Mutating a minibinder against a viral rhodanese domain protein

The target was a rhodanese domain-containing protein from Megaviricetes, a class of large DNA viruses, and the sequence used may be just one domain of it. The binding site lay mostly on helices and loops, where hydrophobic and charged side chains were mixed.

Target sequence: MGNTQSMKKINFEDMQTIIKNPELYLIINTLSISDQKCLIINTTLAEEEEIVINKYLKKNKNIRIIIYGKNCNDESIYKKYKQLLSLGFYNIFIFIGGMFEWLMLQDIYGKELFPTTKEELDFLRYKPNSILSIALLEN

The starting binder had 90 residues and met the target with two helices: GGDEEEDEDFGDFKRKFIEELQQYIEHLRDEFAAPRKELRELQEELKNNDDDDDDDDLERKIARIRRELARIVYKLVEAEFILAQFILSQ

No experiment stands behind this account, as every structure and every verdict on binding was computed. Each variant was built on the current lead, the best design up to that point, and compared with it.

Arg66Trp/Leu69Phe was predicted to diminish binding sharply and was discarded. Both positions lay on the binder's second helix. Arg66 had hydrogen-bonded to the backbone of target Ile108 and rested against Ile108 and Tyr109, while Leu69 also touched Ile108. The variant could not be placed reliably on the target, perhaps because the two aromatic rings crowded this patch.

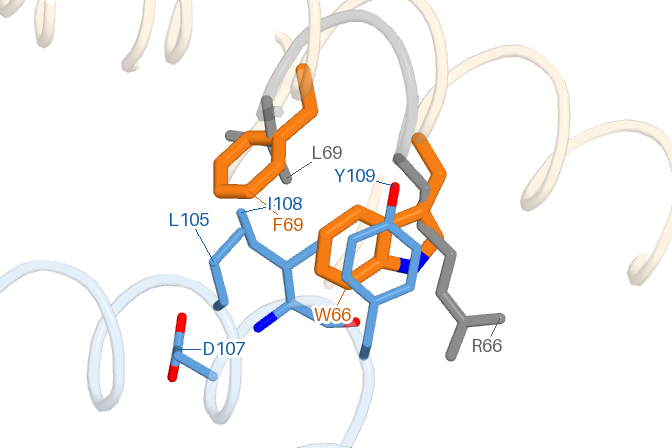
Arg66Trp/Leu69Phe overlaid on the earlier pose near Asp107, Ile108 and Tyr109, with old side chains gray, new ones orange and target residues blue. In every panel, a dashed line is a polar contact in that particular model; the text goes by what most predictions agree on, which may be fewer bonds.

Arg66Ile/Leu69Ile also brought a large predicted loss, leaving no trustworthy model of the complex, and was dropped. Isoleucine is hydrophobic like target Ile108, but its side chain cannot replace the hydrogen bond from position 66, and its branch near the backbone may have fitted poorly at 69.

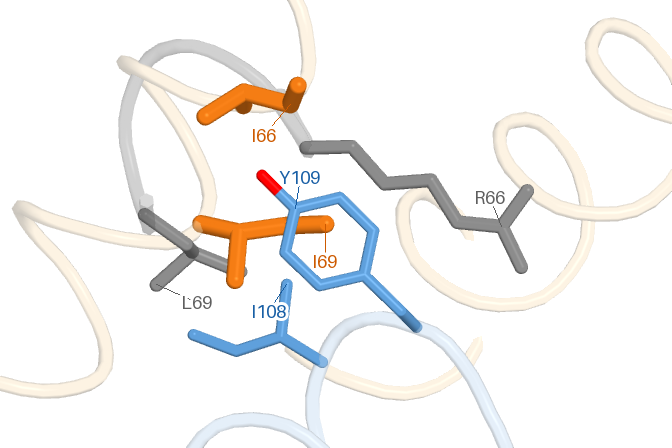
Arg66Ile/Leu69Ile beside target Ile108 and Tyr109.

Leu69Asn/Ala70Val was predicted to diminish binding greatly, so the lead stood. Asparagine put a polar group where leucine had met target Ile108, and valine added bulk where the small Ala70 had sat against target Tyr109. Either could have been responsible, and the binding mode was too uncertain to tell.

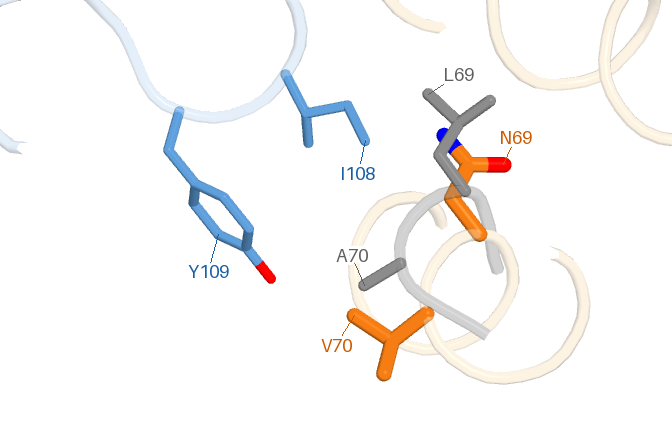
Leu69Asn/Ala70Val overlaid on the earlier pose by target Ile108 and Tyr109.

Glu19Lys/Glu80Gln left predicted binding about the same and was not kept. On the first helix, Glu19 had made no lasting contact, and lysine only grazed target Leu132. On the second, Gln80 lay against target Pro128 as glutamate had, suggesting that this contact did not need a negative charge.

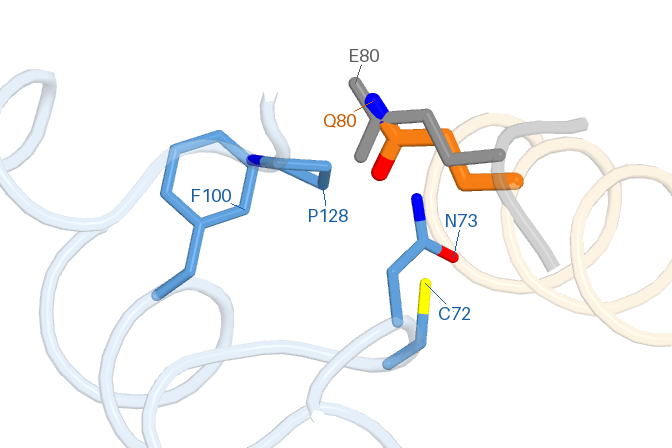
Glu80Gln near target Cys72, Asn73, Phe100 and Pro128.

For Arg36Ile/Leu69Trp, the prediction was a steep drop in binding, and it was set aside. Arg36, on the first helix, had formed a salt bridge with target Asp107 and leaned on target Phe123. Isoleucine could not pair with the aspartate, and tryptophan was much larger than the leucine beside target Ile108. No credible complex emerged to separate these effects.

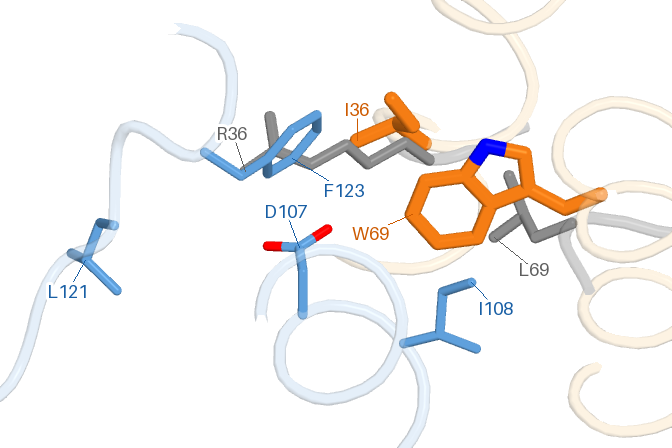
Arg36Ile/Leu69Trp overlaid on the earlier pose among target Asp107, Ile108 and Phe123.

Leu39Ile/Ile87Leu was predicted to diminish binding and went no further. Leu39, on the first helix, had touched target Ile108, and Ile87, near the end of the second, had touched target Ile131. The swaps preserved size and hydrophobicity, yet the binder's placement became uncertain, so side-chain shape may have mattered at one or both positions.

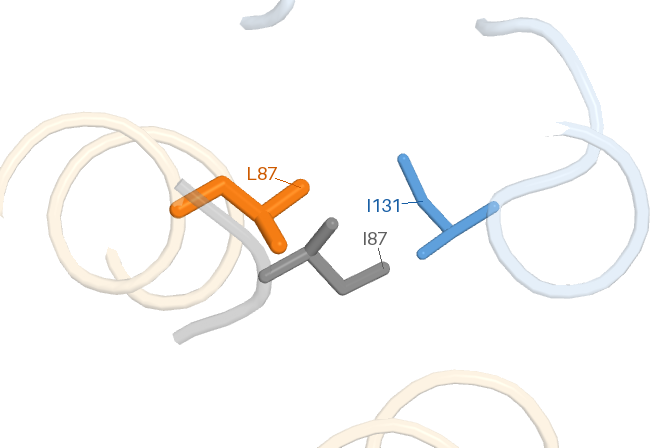
Ile87Leu next to target Ile131.

Arg40Lys/Arg71Gln was predicted to boost binding and became the current lead. On the first helix, Lys40 retained arginine's salt bridge to target Asp107 and its hydrogen bond to that residue's backbone, though it no longer nestled against it. Position 71 made no steady contact before or after. Elsewhere, binder Gln85 gained a hydrogen bond to target Tyr78. That may have helped, but neither mutation could be credited alone.

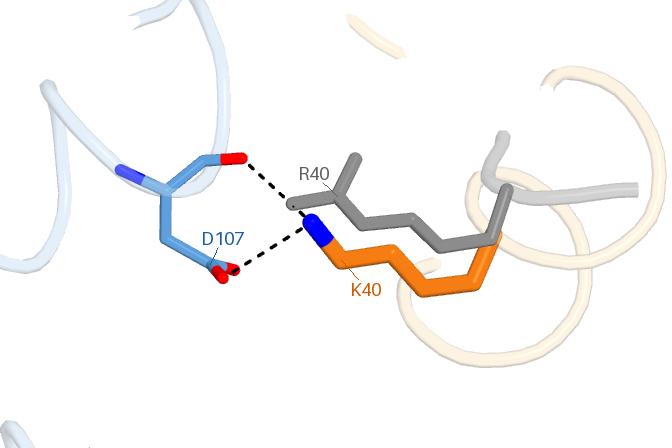
Arg40Lys with target Asp107.

Phe81Leu, on its own, was predicted to diminish binding severely and was rejected. From the second helix, the ring of Phe81 had reached target Lys9, Cys72 and Ile96. With leucine there was no dependable bound structure. A smaller hydrophobic side chain probably could not span the surface that the flat ring had covered.

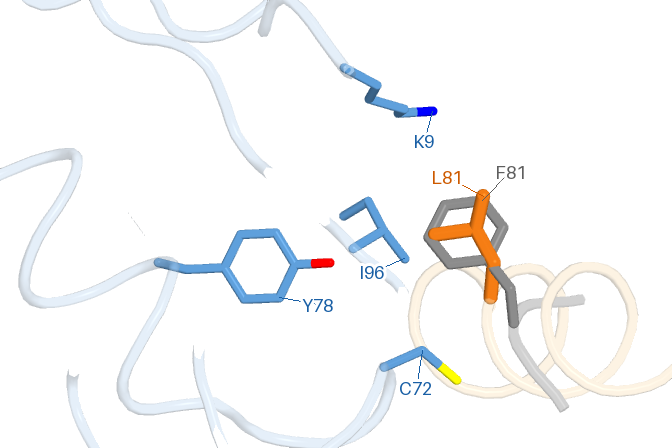
Phe81Leu among target Lys9, Cys72, Tyr78 and Ile96.

Arg66Gln was predicted to boost binding greatly and took over as the current lead. Glutamine kept the hydrogen bond to the backbone of target Ile108 and still lay against Ile108 and Tyr109, while binder Gln22 lost a contact with target Leu132. These contacts did not explain the gain. One possibility is that a shorter, neutral donor made the same bond at less cost than a flexible, charged one, which gives up more motion and water on binding.

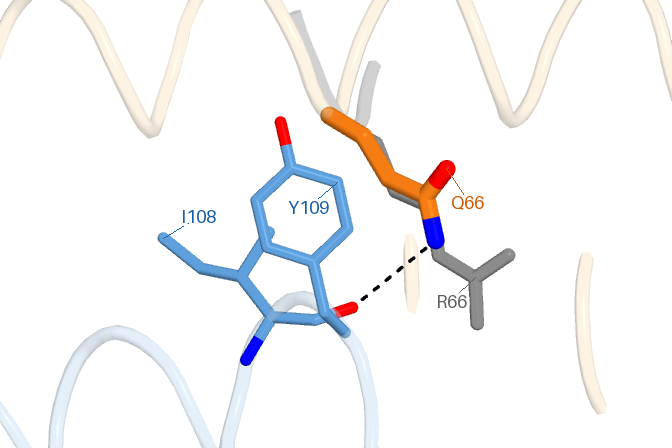
Arg66Gln beside target Ile108 and Tyr109.

With Val77His, predicted binding fell a long way, and the lead was retained. Valine, in the middle of the second helix, had sat against target Glu101, whereas histidine met target Ile96 instead. The larger, more polar ring presumably did not fit the space that valine had filled.

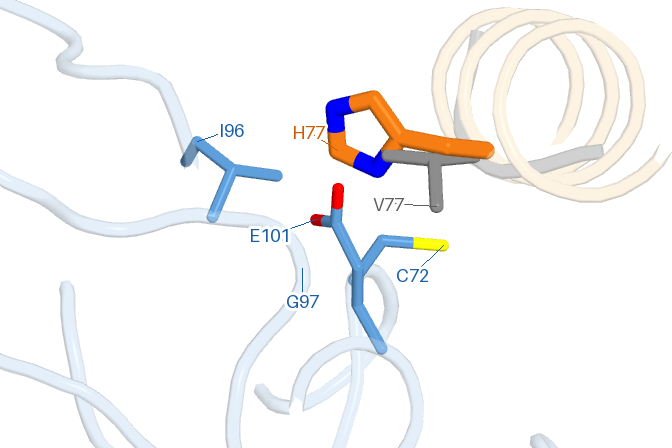
Val77His near target Cys72, Ile96, Gly97 and Glu101.

Leu69Tyr was predicted to diminish binding drastically and was not adopted. The leucine contact with target Ile108 gave way to a complex that could not be modelled with confidence. Here position 69 changed alone, so the loss belonged to it, plausibly because a rigid ring with a hydroxyl could not settle where leucine had.

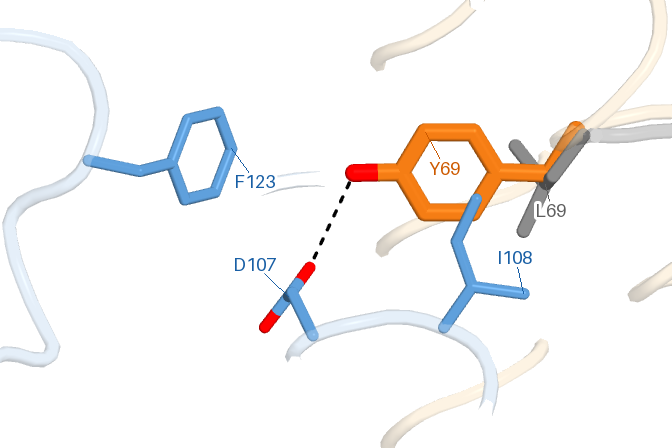
Leu69Tyr near target Asp107, Ile108 and Phe123.

Leu69Phe/Leu76Phe likewise produced a large predicted loss and was abandoned. Leu69 had met target Ile108, and Leu76, two turns along the same helix, had met target Phe100 and Met104. No convincing arrangement was found for the variant. The rings may have overfilled the interface, though the effect at 76 could not be judged separately.

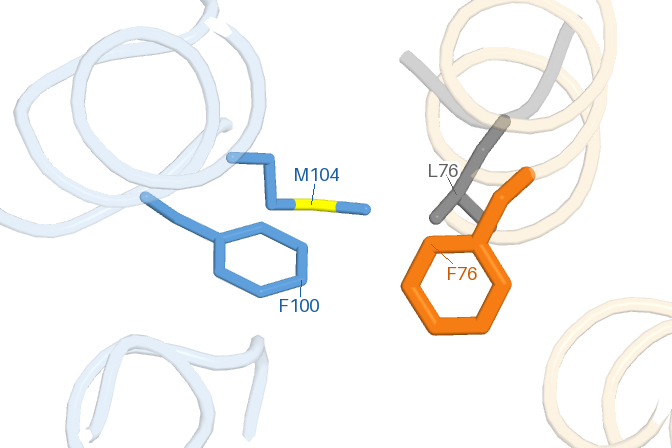
Leu76Phe against target Phe100 and Met104.

Gln22Tyr/Leu69Met was predicted to diminish binding, and the lead stayed in place. On the first helix, Tyr22 reached target Leu132, where glutamine had no steady contact in this lead, and Met69 still touched target Ile108. The contacts offered no clear reason for the loss. Flexible methionine may have fitted less snugly than leucine, but the tyrosine could also have been at fault.

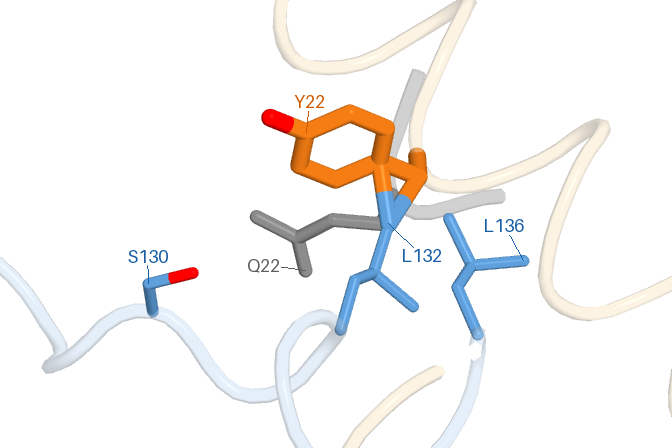
Gln22Tyr near target Ser130, Leu132 and Leu136.

Arg36Lys/Gln66Ile caused a heavy predicted loss of binding and was turned down. Lysine kept the charge at 36 but lacked the reach and flat end group of the arginine that had engaged target Asp107 and Phe123. Isoleucine removed the side-chain donor for the backbone of target Ile108. The resulting model was too doubtful to show which change mattered more.

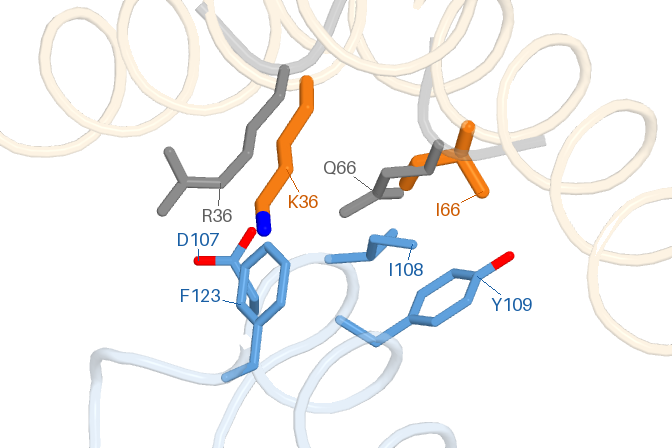
Arg36Lys/Gln66Ile overlaid on the earlier pose by target Asp107, Ile108, Tyr109 and Phe123.

Glu80Gln/Ala84Gln was predicted to boost binding and was carried forward as the current lead. Gln80 touched target Cys72 and Pro128, as glutamate had in the preceding lead. Gln84 kept alanine's contact with target Asn73 and added a hydrogen bond to its backbone, and binder Gln22 regained target Leu132. Since Glu80Gln had earlier been part of a neutral pair, the new bond from 84 was a plausible source of the gain, although Ala84Gln was never tried alone.

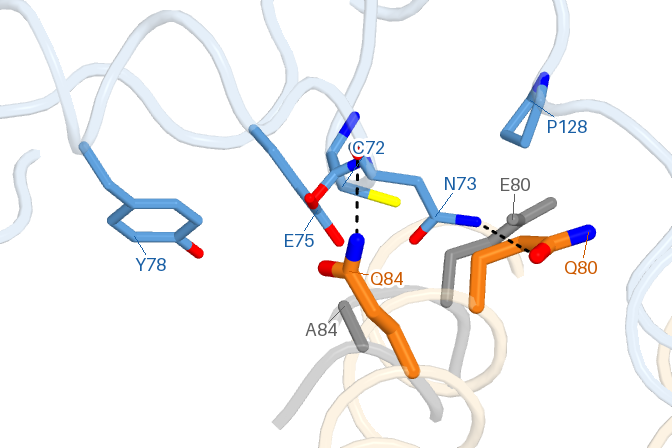
Glu80Gln/Ala84Gln near target Cys72, Asn73, Glu75 and Pro128.

Glu6Ala/Gln84Lys made little difference to predicted binding and was not taken up. Position 6, in a binder loop, had no steady contact in either form. Lys84 still touched target Asn73 and gave up the backbone hydrogen bond, but it reached target Glu75 and formed a salt bridge. One polar interaction seemed to have roughly replaced the other.

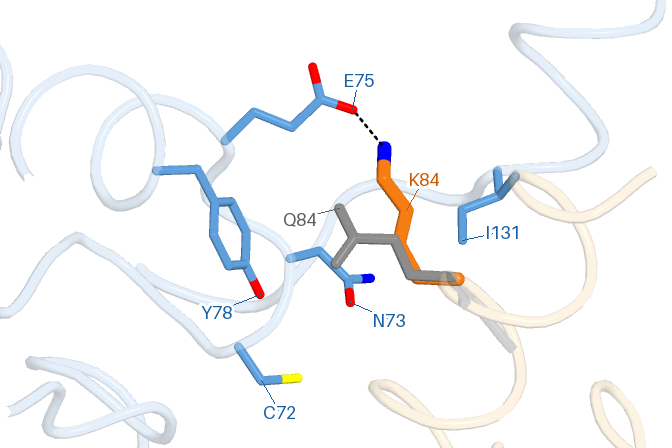
Gln84Lys near target Asn73, Glu75 and Tyr78.

Lys40Asn/Gln66Met was predicted to diminish binding substantially and was discarded. The short, neutral asparagine could not reproduce lysine's salt bridge with target Asp107, and methionine had no donor for the backbone of target Ile108. Weakening both neighboring anchors at once may explain why the binder found no well-defined position.

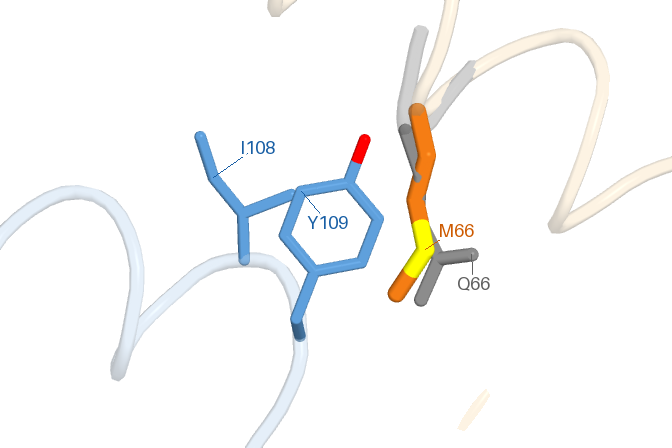
Gln66Met overlaid on the earlier pose beside target Ile108 and Tyr109.

Under Ile18Glu/Arg36Ala, predicted binding dropped sharply, leaving the lead unchanged. Ile18, on the first helix, had made a hydrophobic contact with target Leu132, for which a charged glutamate seemed a poor substitute. Alanine removed the side chain that had paired with target Asp107 and covered Phe123. The complex was again unreliable, and both mutations were suspects.

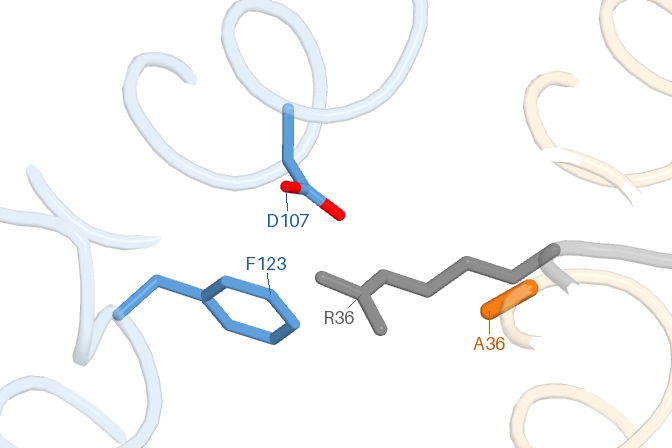
Arg36Ala with target Asp107 and Phe123.

Leu69Tyr/Gln85Glu was predicted to diminish binding by a wide margin and was not kept. Tyr69 touched target Ile108 and Asp107 and hydrogen-bonded to the latter, while Glu85 lost glutamine's faint contact with target Tyr78. Binder Arg29 gained contact with target Lys127, and binder Tyr74 with target Phe12 and Leu105. However, binder Phe32 left target Ile108, and binder Val73 left target Leu105. The tyrosine may have shifted the binder out of its fit, an effect that a new hydrogen bond did not appear to offset.

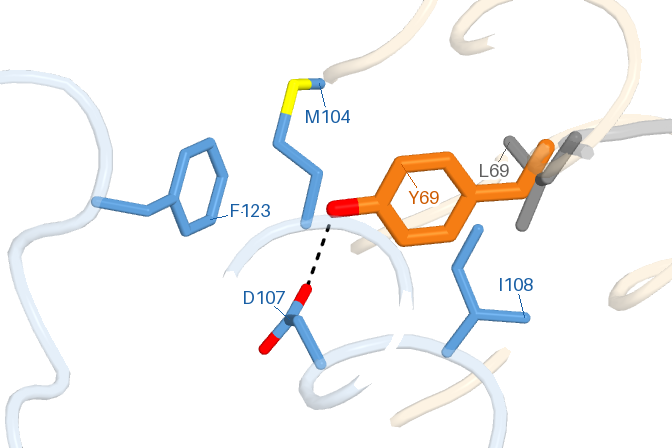
Leu69Tyr among target Met104, Asp107, Ile108 and Phe123.

The best design overall carried Arg40Lys/Arg66Gln/Arg71Gln/Glu80Gln/Ala84Gln. It was predicted to bind far better than the starting design, and its interface was modelled with confidence.

Final sequence: GGDEEEDEDFGDFKRKFIEELQQYIEHLRDEFAAPRKELKELQEELKNNDDDDDDDDLERKIARIQRELAQIVYKLVEAQFILQQFILSQ

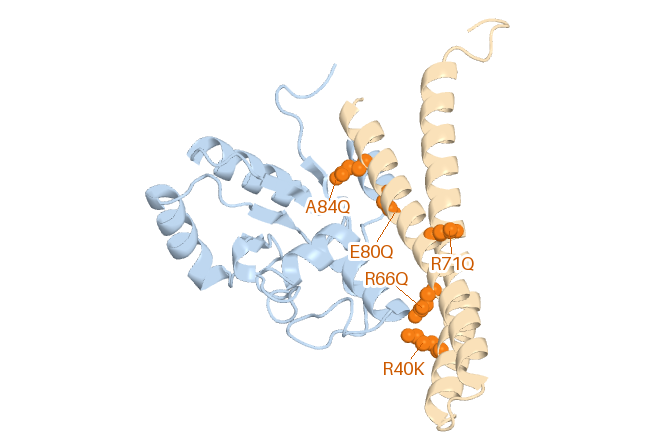
The whole final complex, with the target pale blue, the binder pale orange and side chains that differ from the start as orange spheres.

The predictions favored a binder that surrounded target Ile108 with Phe32, Leu39 and Leu69 and bonded to its backbone from position 66, where neutral glutamine did much better than arginine. Beside that patch, they favored positive charges for target Asp107, supplied by Arg36 and Lys40. Every variant that replaced Arg36 or put a hydrophobic residue at 66 had weaker predicted binding, although each also carried a second mutation.

Along the second helix, the predictions favored the existing hydrophobic shapes: Ala70 against target Tyr109, Val73 and Leu76 around Met104, compact Val77 against Glu101, and aromatic Phe81 at Lys9 and Ile96. Binder Leu83 and Ile87 met target Ile131, and binder Ile18 met target Leu132. Polar side chains suited the region near target Asn73, with glutamine accepted at 80 and either glutamine or lysine at 84.

The changes the predictions most clearly disfavored were tyrosine at 69, histidine at 77 and leucine at 81, and no variant that replaced Leu69 matched its lead. Overall, they favored leaving the hydrophobic contacts intact and adjusting the polar residues around them, especially those within reach of the target's backbone.